A binder for this site on enterobactin synthase component D, from Enterobacterales, has to suit several kinds of chemistry at once. A patch of lysine and arginine, a helix lined with glutamates and a cluster of aromatic side chains must all be met by the same small protein, here an 80-residue minibinder. All structures and effects below are predictions from a model, untested by experiment.

Target sequence: MFVFTKKLPDGKFMRSHKTGHLIRQPSIGVCEVAFQTSNYRDELFTEHSIPFPEKLFAAVVKRRCEYLCGRLAAQTLLNERQIYAQVAQSAEGAPIWPEGWLGSISHTERCAIAVIAPQNKVYLLGIDIENFNPEALEEIAETIVQESERKRLRESEIDYNTALHIAFSAKESLYKALYPQVRKVFGFDSAIITDINTRNQTFCIQLTYALTPALAAGFQRTGYYQLDTDKVITVIY

Starting binder: MKERFKRLRKRIKKLNSDKRKLLLSQLDYVKDNTDRYSDDFLEKMLNLFEIIITNLEKKTNPEKIEESLKKLIDIVYMHK

Here is the predicted structure of the unmutated complex.
Amino acid sequence: MFVFTKKLPDGKFMRSHKTGHLIRQPSIGVCEVAFQTSNYRDELFTEHSIPFPEKLFAAVVKRRCEYLCGRLAAQTLLNERQIYAQVAQSAEGAPIWPEGWLGSISHTERCAIAVIAPQNKVYLLGIDIENFNPEALEEIAETIVQESERKRLRESEIDYNTALHIAFSAKESLYKALYPQVRKVFGFDSAIITDINTRNQTFCIQLTYALTPALAAGFQRTGYYQLDTDKVITVIY
Amino acid sequence: MKERFKRLRKRIKKLNSDKRKLLLSQLDYVKDNTDRYSDDFLEKMLNLFEIIITNLEKKTNPEKIEESLKKLIDIVYMHK
């Protein structure tokens, strides 16, 4: 799914720091940061020129790490393009991208990933990264996927728990991609996974009801997934 | 609002329900991630916890429990 073309310096906290692009859409830049929470220090914000927001003053170390590395991943991509504006945070918690750019950030407790693209080449952009957690995901499966959708996942060529993780991550990516246009909360029942293709690592996702006049029931996107040993990544553009 | 999380947590621990484990994990997640949510979303999530817990304690309104749980999961994960 990604081509990483540059490896940046690593250390005790930042175990990996690399940039590249999506193979199928090279105008979409990607940055991945792997980090070790036990090596976190508050000074890392200053060292990387990332403002420490007031909302994080009471946050636990894990949350500070996730915020830092997500913003670092985004900053790295913007700096490669000579853009030095900060990625702010809305009152609803969403990243605010510099004018002319789309972006999406996602993280686990060990990894942060960001994507950006120019608005004149890409009109939707969402990314999501999830650690495999079959027990936790099964507990909410009835909320995440509709009954007929869940049956389809069980009958697919891919392992059911893996398919459920792809579906969950795909709906998170769709939410991030569509939220700038919709600007309202919409839930997991707003979309269904209609296909997962193991030959080219794609999925098809379709709206079940209108979110806006331009995003009607039946609106459909092809997304891409990547399976690693312990995680899934999805992208919609 | 720390006291509200503490009181809700105590009530969840006393539930005799298959939803207890999920509600504990979700409440703890929200408590540790309050910076990710607006004040309006935090209040909405805490109110949804109240509705779910109250109806589980009284063994009433199963449709309201499921509706509220669905909304809670949507907010928790879509603003993650």

Mutations are always in the binder, and each variant is compared with the parent sequence, meaning the best design up to that point.

## Variant 1: p.Phe41Asn/p.Asp74Ala

Phe41 lies against target Glu92 and Val185. Asp74 contacts target Gly187 and hydrogen-bonds to the Phe188 backbone, close to the similarly charged Asp189. Predicted binding is stronger, and both mutations enter the parent sequence.

Asn41 makes no lasting contact, Ala74 only grazes the target, and binder Lys70 loses its salt bridge to Asp189. Relief of charge repulsion may outweigh these losses, though neither mutation is tested alone.

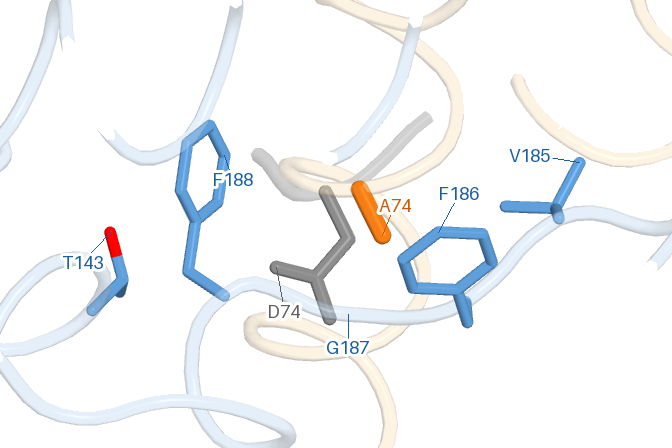
p.Asp74Ala near target Gly187 and Phe188, with the old side chain gray, the new one orange and target residues blue. Each close-up shows one of several predicted models, with close polar atoms joined by dashes; some don't hold up in repeat predictions, and the text doesn't count them.

## Variant 2: p.Thr34Asp/p.His79Ser

Thr34, in helix 2, brushes target Lys55, while His79, in the C-terminal tail, rests on target Gly93, Ala94, Tyr175 and Tyr179. The pair is expected to hurt and is dropped.

Asp34 finds no stable partner, Ser79 hardly reaches the surface, and binder Lys80 trades its salt bridge with target Glu130 for contacts around Glu92. Losing the histidine ring plausibly loosens the tail's packing.

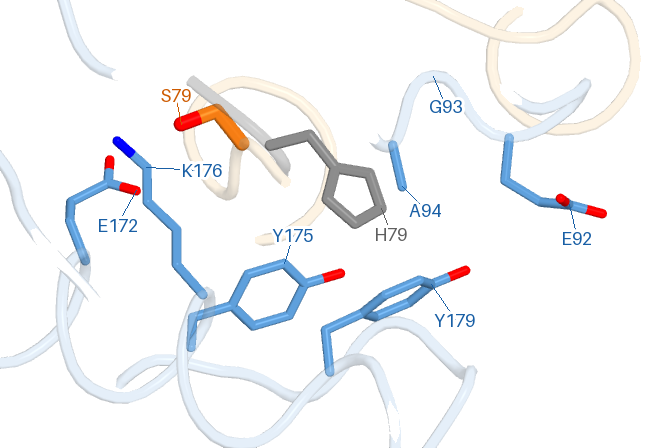
p.His79Ser beside target Gly93, Ala94, Tyr175 and Tyr179.

## Variant 3: p.Leu22His/p.Lys80Arg

Leu22, in helix 2, skims target Glu139 and Ile140. The terminal Lys80 pairs with target Glu130 and contacts Phe168 and Lys176. This variant is expected to be a much weaker binder, so the parent sequence stands.

Arg80 keeps only the salt bridge, and His22 remains a marginal contact. A polar ring may suit position 22 poorly, but the contacts do not explain so large a loss.

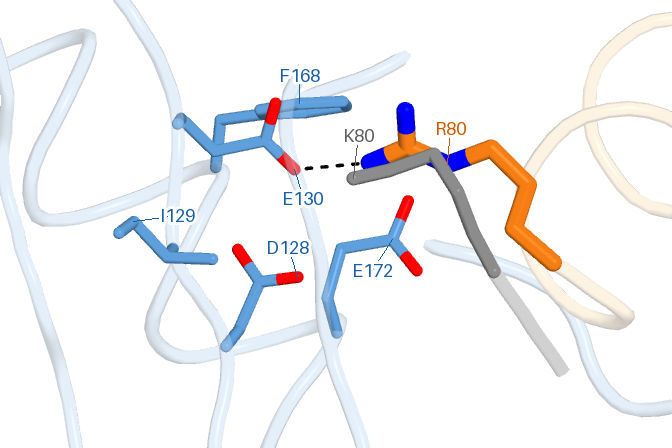
p.Lys80Arg with target Glu130, Phe168 and Glu172.

## Variant 4: p.Ile73Arg/p.Tyr77Trp

In helix 4, Ile73 sits on target Thr143 and Phe188, and Tyr77 nestles against target Ile140, Phe168 and Phe188. Predicted binding is far weaker, and neither mutation is kept.

Arg73 retains just Thr143, and Trp77 just Phe188. Putting a charge beside this largely nonpolar patch is probably costly, although the larger ring could also contribute.

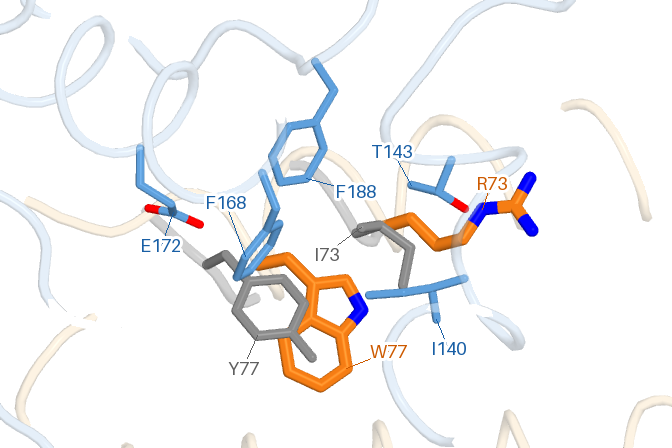
p.Ile73Arg/p.Tyr77Trp among target Ile140, Thr143, Phe168 and Phe188.

## Variant 5: p.Arg36Met/p.His79Ser

Arg36, in helix 2, lies against target Arg63, and His79 contacts the target's Gly93, Ala94, Tyr175 and Tyr179. Together the mutations are expected to hurt, and they are set aside.

Met36 preserves the Arg63 contact, whereas Ser79 makes only glancing ones. New tail contacts with target Lys171 and Glu172 apparently do not compensate. Serine recurs from variant 2, which casts suspicion on the missing ring.

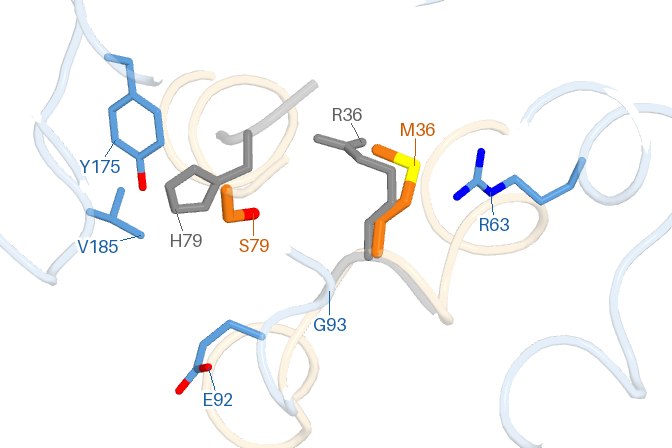
p.Arg36Met/p.His79Ser near target Arg63 and Tyr175, with the old binder overlaid on the new pose.

## Variant 6: p.Tyr37Asn/p.Ile73Met

The loop residue Tyr37 makes a backbone hydrogen bond to target Lys55, and Ile73 touches target Thr143 and Phe188. A much weaker binder is expected, and the parent sequence is retained.

Asn37 keeps the hydrogen bond, but Met73, like arginine before it, loses Phe188. Since methionine is nonpolar too, isoleucine's branched shape may matter as well as its hydrophobicity.

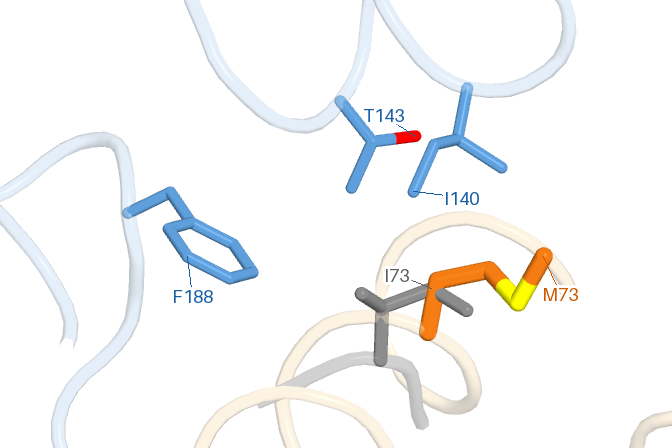
p.Ile73Met facing target Ile140, Thr143 and Phe188.

## Variant 7: p.Tyr37Asn/p.Leu69Met

Tyr37, bonded through its backbone to target Lys55, now changes alongside Leu69, a helix 4 residue that grazes target Thr143. Predicted binding is weaker, so the pair is discarded.

The backbone bond survives and Met69 has no persistent contact, leaving the cause unclear. The loss is smaller than in variant 6, which shares Asn37, suggesting that Met73 carries a cost of its own.

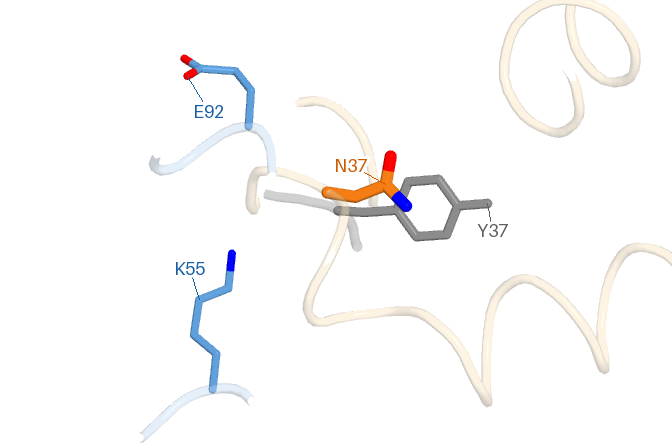
p.Tyr37Asn with target Lys55 and Glu92.

## Variant 8: p.Asp35Gln/p.Ser38Asp

Asp35, in helix 2, forms a salt bridge with target Arg63, rests on Lys55 and Leu56, and makes a backbone hydrogen bond to Lys55. Ser38 lightly touches target Lys55 and Ala91. These mutations are expected to hurt and are not carried forward.

Gln35 contacts only target Ala59, Asp38 approaches the target's acidic Glu92, and binder Tyr37 loses its bond to Lys55. A looser hold on the basic patch is the likely cause.

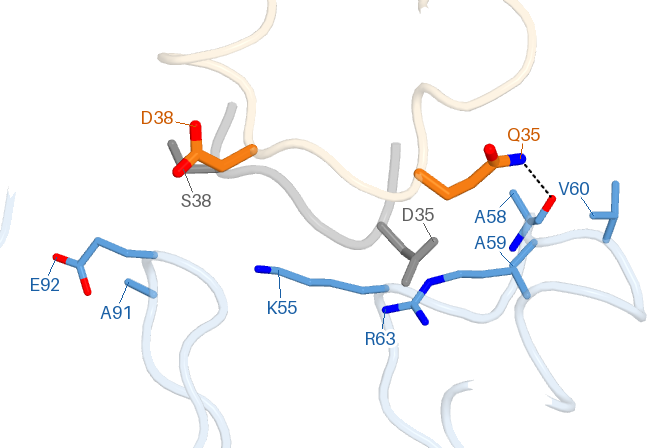
p.Asp35Gln/p.Ser38Asp near target Lys55, Ala59, Arg63 and Glu92.

## Variant 9: p.Lys21Arg/p.Tyr77Trp

Lys21, in helix 2, just reaches target Glu135 and Glu139, while Tyr77 lies on target Ile140, Phe168 and Phe188. Predicted binding is about the same, and the parent sequence stays.

Arg21 forms a salt bridge with Glu135, and Trp77 again keeps only Phe188. The effects may cancel, or both may be small. Either way, Arg73 now looks the likelier source of the large loss in variant 4.

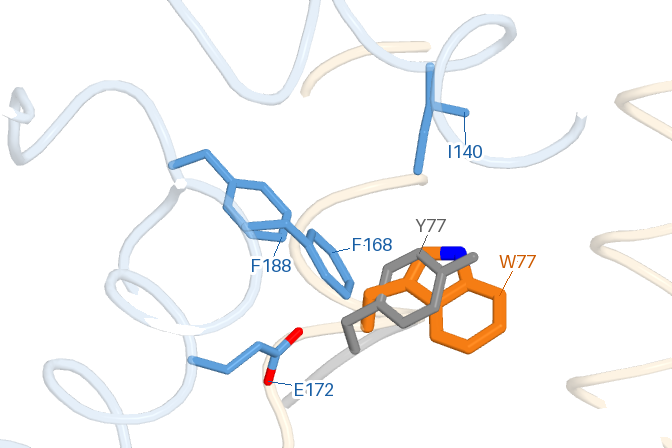
p.Tyr77Trp beside target Ile140, Phe168 and Phe188.

## Variant 10: p.Asp35Trp/p.Ile75Met

Asp35 engages target Lys55, Leu56 and Arg63, and Ile75, in helix 4, brushes target Val185. The result is expected to be a weaker binder and is dropped.

Trp35 spreads farther, onto target Ala59 and Tyr67, but lacks the salt bridge and backbone hydrogen bond. Met75 remains peripheral. Taken with variant 8, this suggests that aspartate's polar interactions are worth more here than broader coverage.

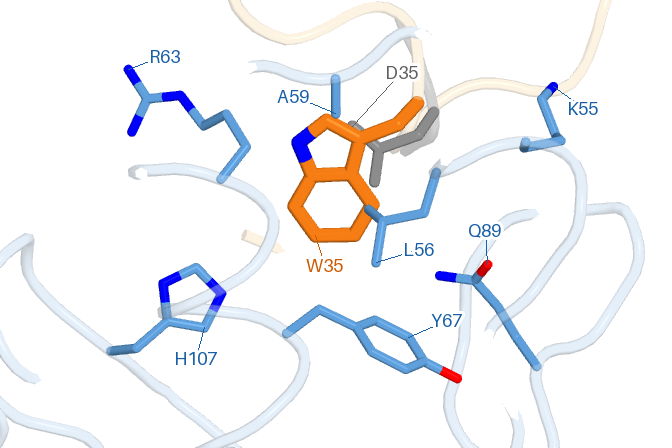
p.Asp35Trp among target Lys55, Leu56, Ala59, Arg63 and Tyr67.

## Variant 11: p.Asn33Arg/p.Arg36Leu

Asn33 and Arg36 both lean on target Arg63 from helix 2. Replacing them is expected neither to help nor to hurt, leaving the parent sequence in place.

Both new side chains still contact Arg63. Arg33 gains a salt bridge with target Glu66 but comes close to target Lys62, so attraction and repulsion may offset each other.

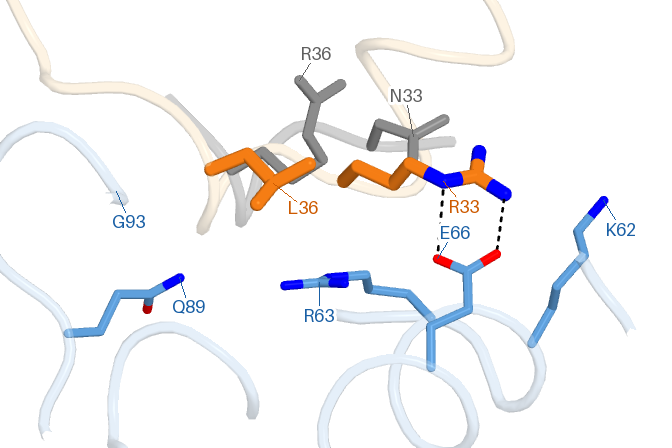
p.Asn33Arg/p.Arg36Leu with target Lys62, Arg63 and Glu66.

## Variant 12: p.Arg36Met/p.Lys80Phe

Arg36 touches target Arg63, and Lys80 reaches target Glu130, Phe168 and Lys176. Predicted binding is essentially unchanged, and neither mutation is adopted.

Met36 stays on Arg63, while Phe80 settles against target Gly93 to Pro95, Tyr175, Lys176 and Tyr179. That packing may balance the loss of the Glu130 salt bridge and of binder Asp35's contacts with target Lys55 and Leu56.

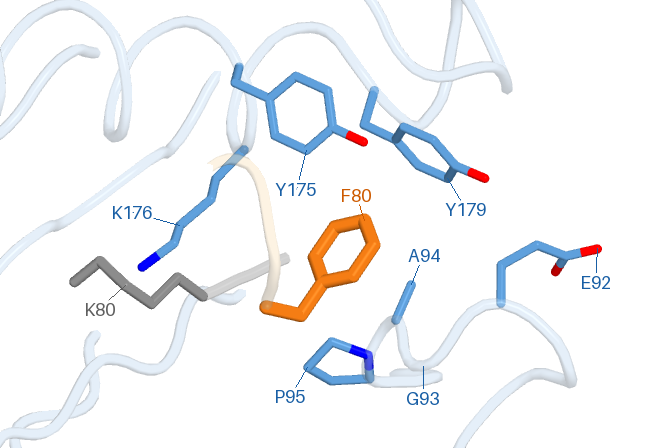
p.Lys80Phe near target Pro95, Tyr175, Lys176 and Tyr179.

## Variant 13: p.Asn33Glu/p.Arg36Lys

Asn33 and Arg36, both resting on target Arg63, change together again. Predicted binding is weaker, so the parent sequence holds.

Glu33 forms salt bridges with target Lys62 and Arg63, and Lys36 keeps its contact, so the local chemistry does not explain the result. At the tail, binder Lys80 leaves target Glu130, but it also does so in variant 9 without a net penalty.

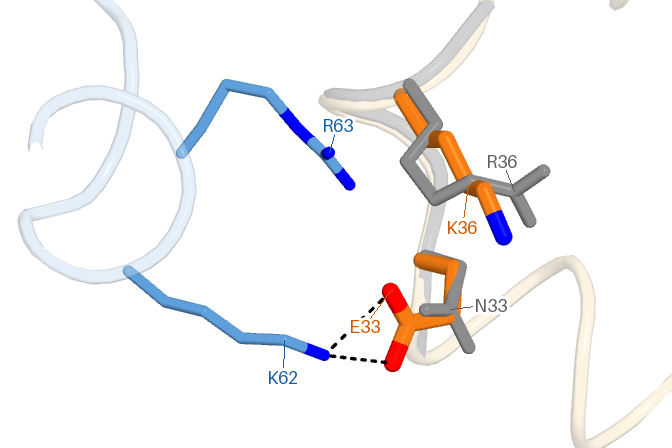
p.Asn33Glu/p.Arg36Lys beside target Lys62 and Arg63, with the old binder overlaid on the new pose.

## Variant 14: p.Leu22Val/p.Glu66Phe

Leu22 skims target Glu139 and Ile140, and the binder's Glu66, in helix 4, has no regular partner. The pair is expected to help, and both mutations join the parent sequence.

Val22 fits against Glu139, Phe66 lies on target Glu142, and binder Lys70 regains its salt bridge with target Asp189. Closer packing and less negative charge beside the acidic helix are plausible reasons, but the credit cannot be divided.

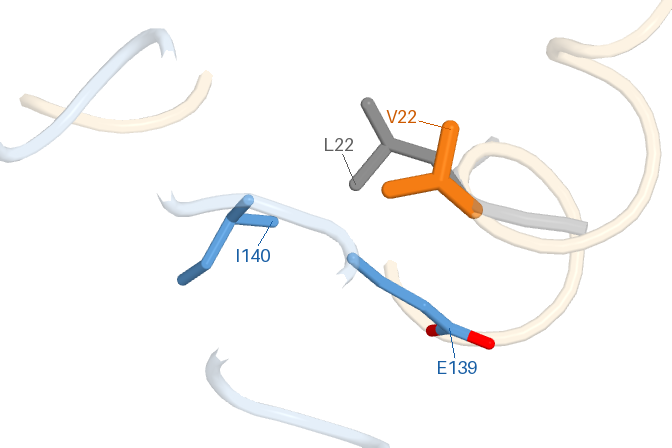
p.Leu22Val facing target Glu139 and Ile140.

## Variant 15: p.Tyr77His/p.Lys80Phe

Tyr77 contacts target Ile140, Phe168 and Phe188, while Lys80 now only grazes target Gly93 to Pro95 and Lys176. This variant is expected to be a comparable binder and is not taken up.

His77 keeps both phenylalanines but loses Ile140, and Phe80 occupies the same surface as in variant 12. Extra packing at the tail may offset the smaller ring at position 77.

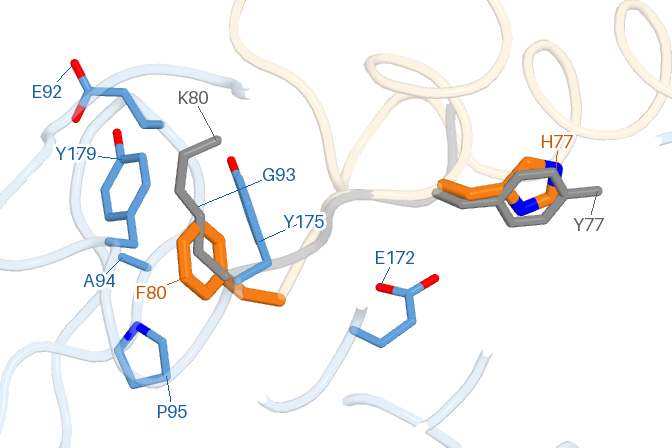
p.Tyr77His/p.Lys80Phe with target Pro95, Glu172, Tyr175 and Tyr179.

## What the predictions favor

The best design is variant 14, carrying p.Leu22Val/p.Phe41Asn/p.Glu66Phe/p.Asp74Ala. Its predicted binding is far stronger than that of the starting binder, and its interface is modelled with confidence.

Final sequence: MKERFKRLRKRIKKLNSDKRKVLLSQLDYVKDNTDRYSDDNLEKMLNLFEIIITNLEKKTNPEKIFESLKKLIAIVYMHK

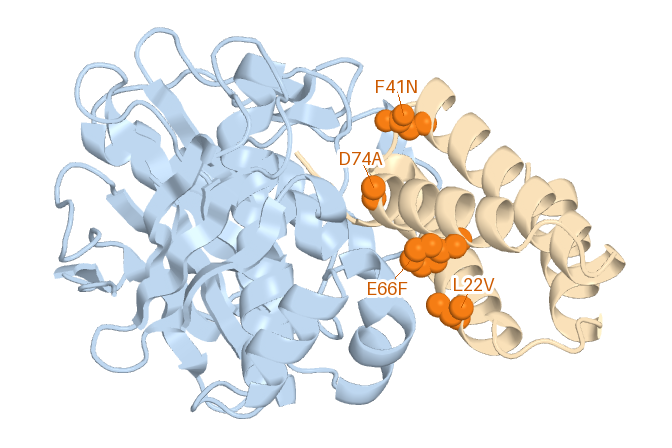
The final complex, with the target pale blue, the binder pale orange and side chains that differ from the start as orange spheres.

Against target Ile140, Phe168, Tyr175 and Phe188, the predictions favor a largely nonpolar binder face: branched Ile73, an aromatic ring at 77, and Met78, which is never varied. Nearby, they favor small, neutral Ala74 (tested only with Asn41), with Lys70 pairing with target Asp189.

Along the target's Glu135, Glu139 and Glu142, the preferred binder offers positive charge from Lys19 and Lys21, a hydrogen bond from Ser25, and packing from Val22 and Phe66. At the basic patch, it uses Asp35 to pair with target Arg63, and backbone hydrogen bonds from positions 35 and 37 to hold target Lys55.

Binder position 36 appears to tolerate nonpolar side chains, and position 80 phenylalanine. Although all the evidence comes from paired mutations, the predictions argue against replacing Ile73 or Asp35, shrinking His79 to serine, introducing Asn37, or combining His22 with Arg80 or Glu33 with Lys36.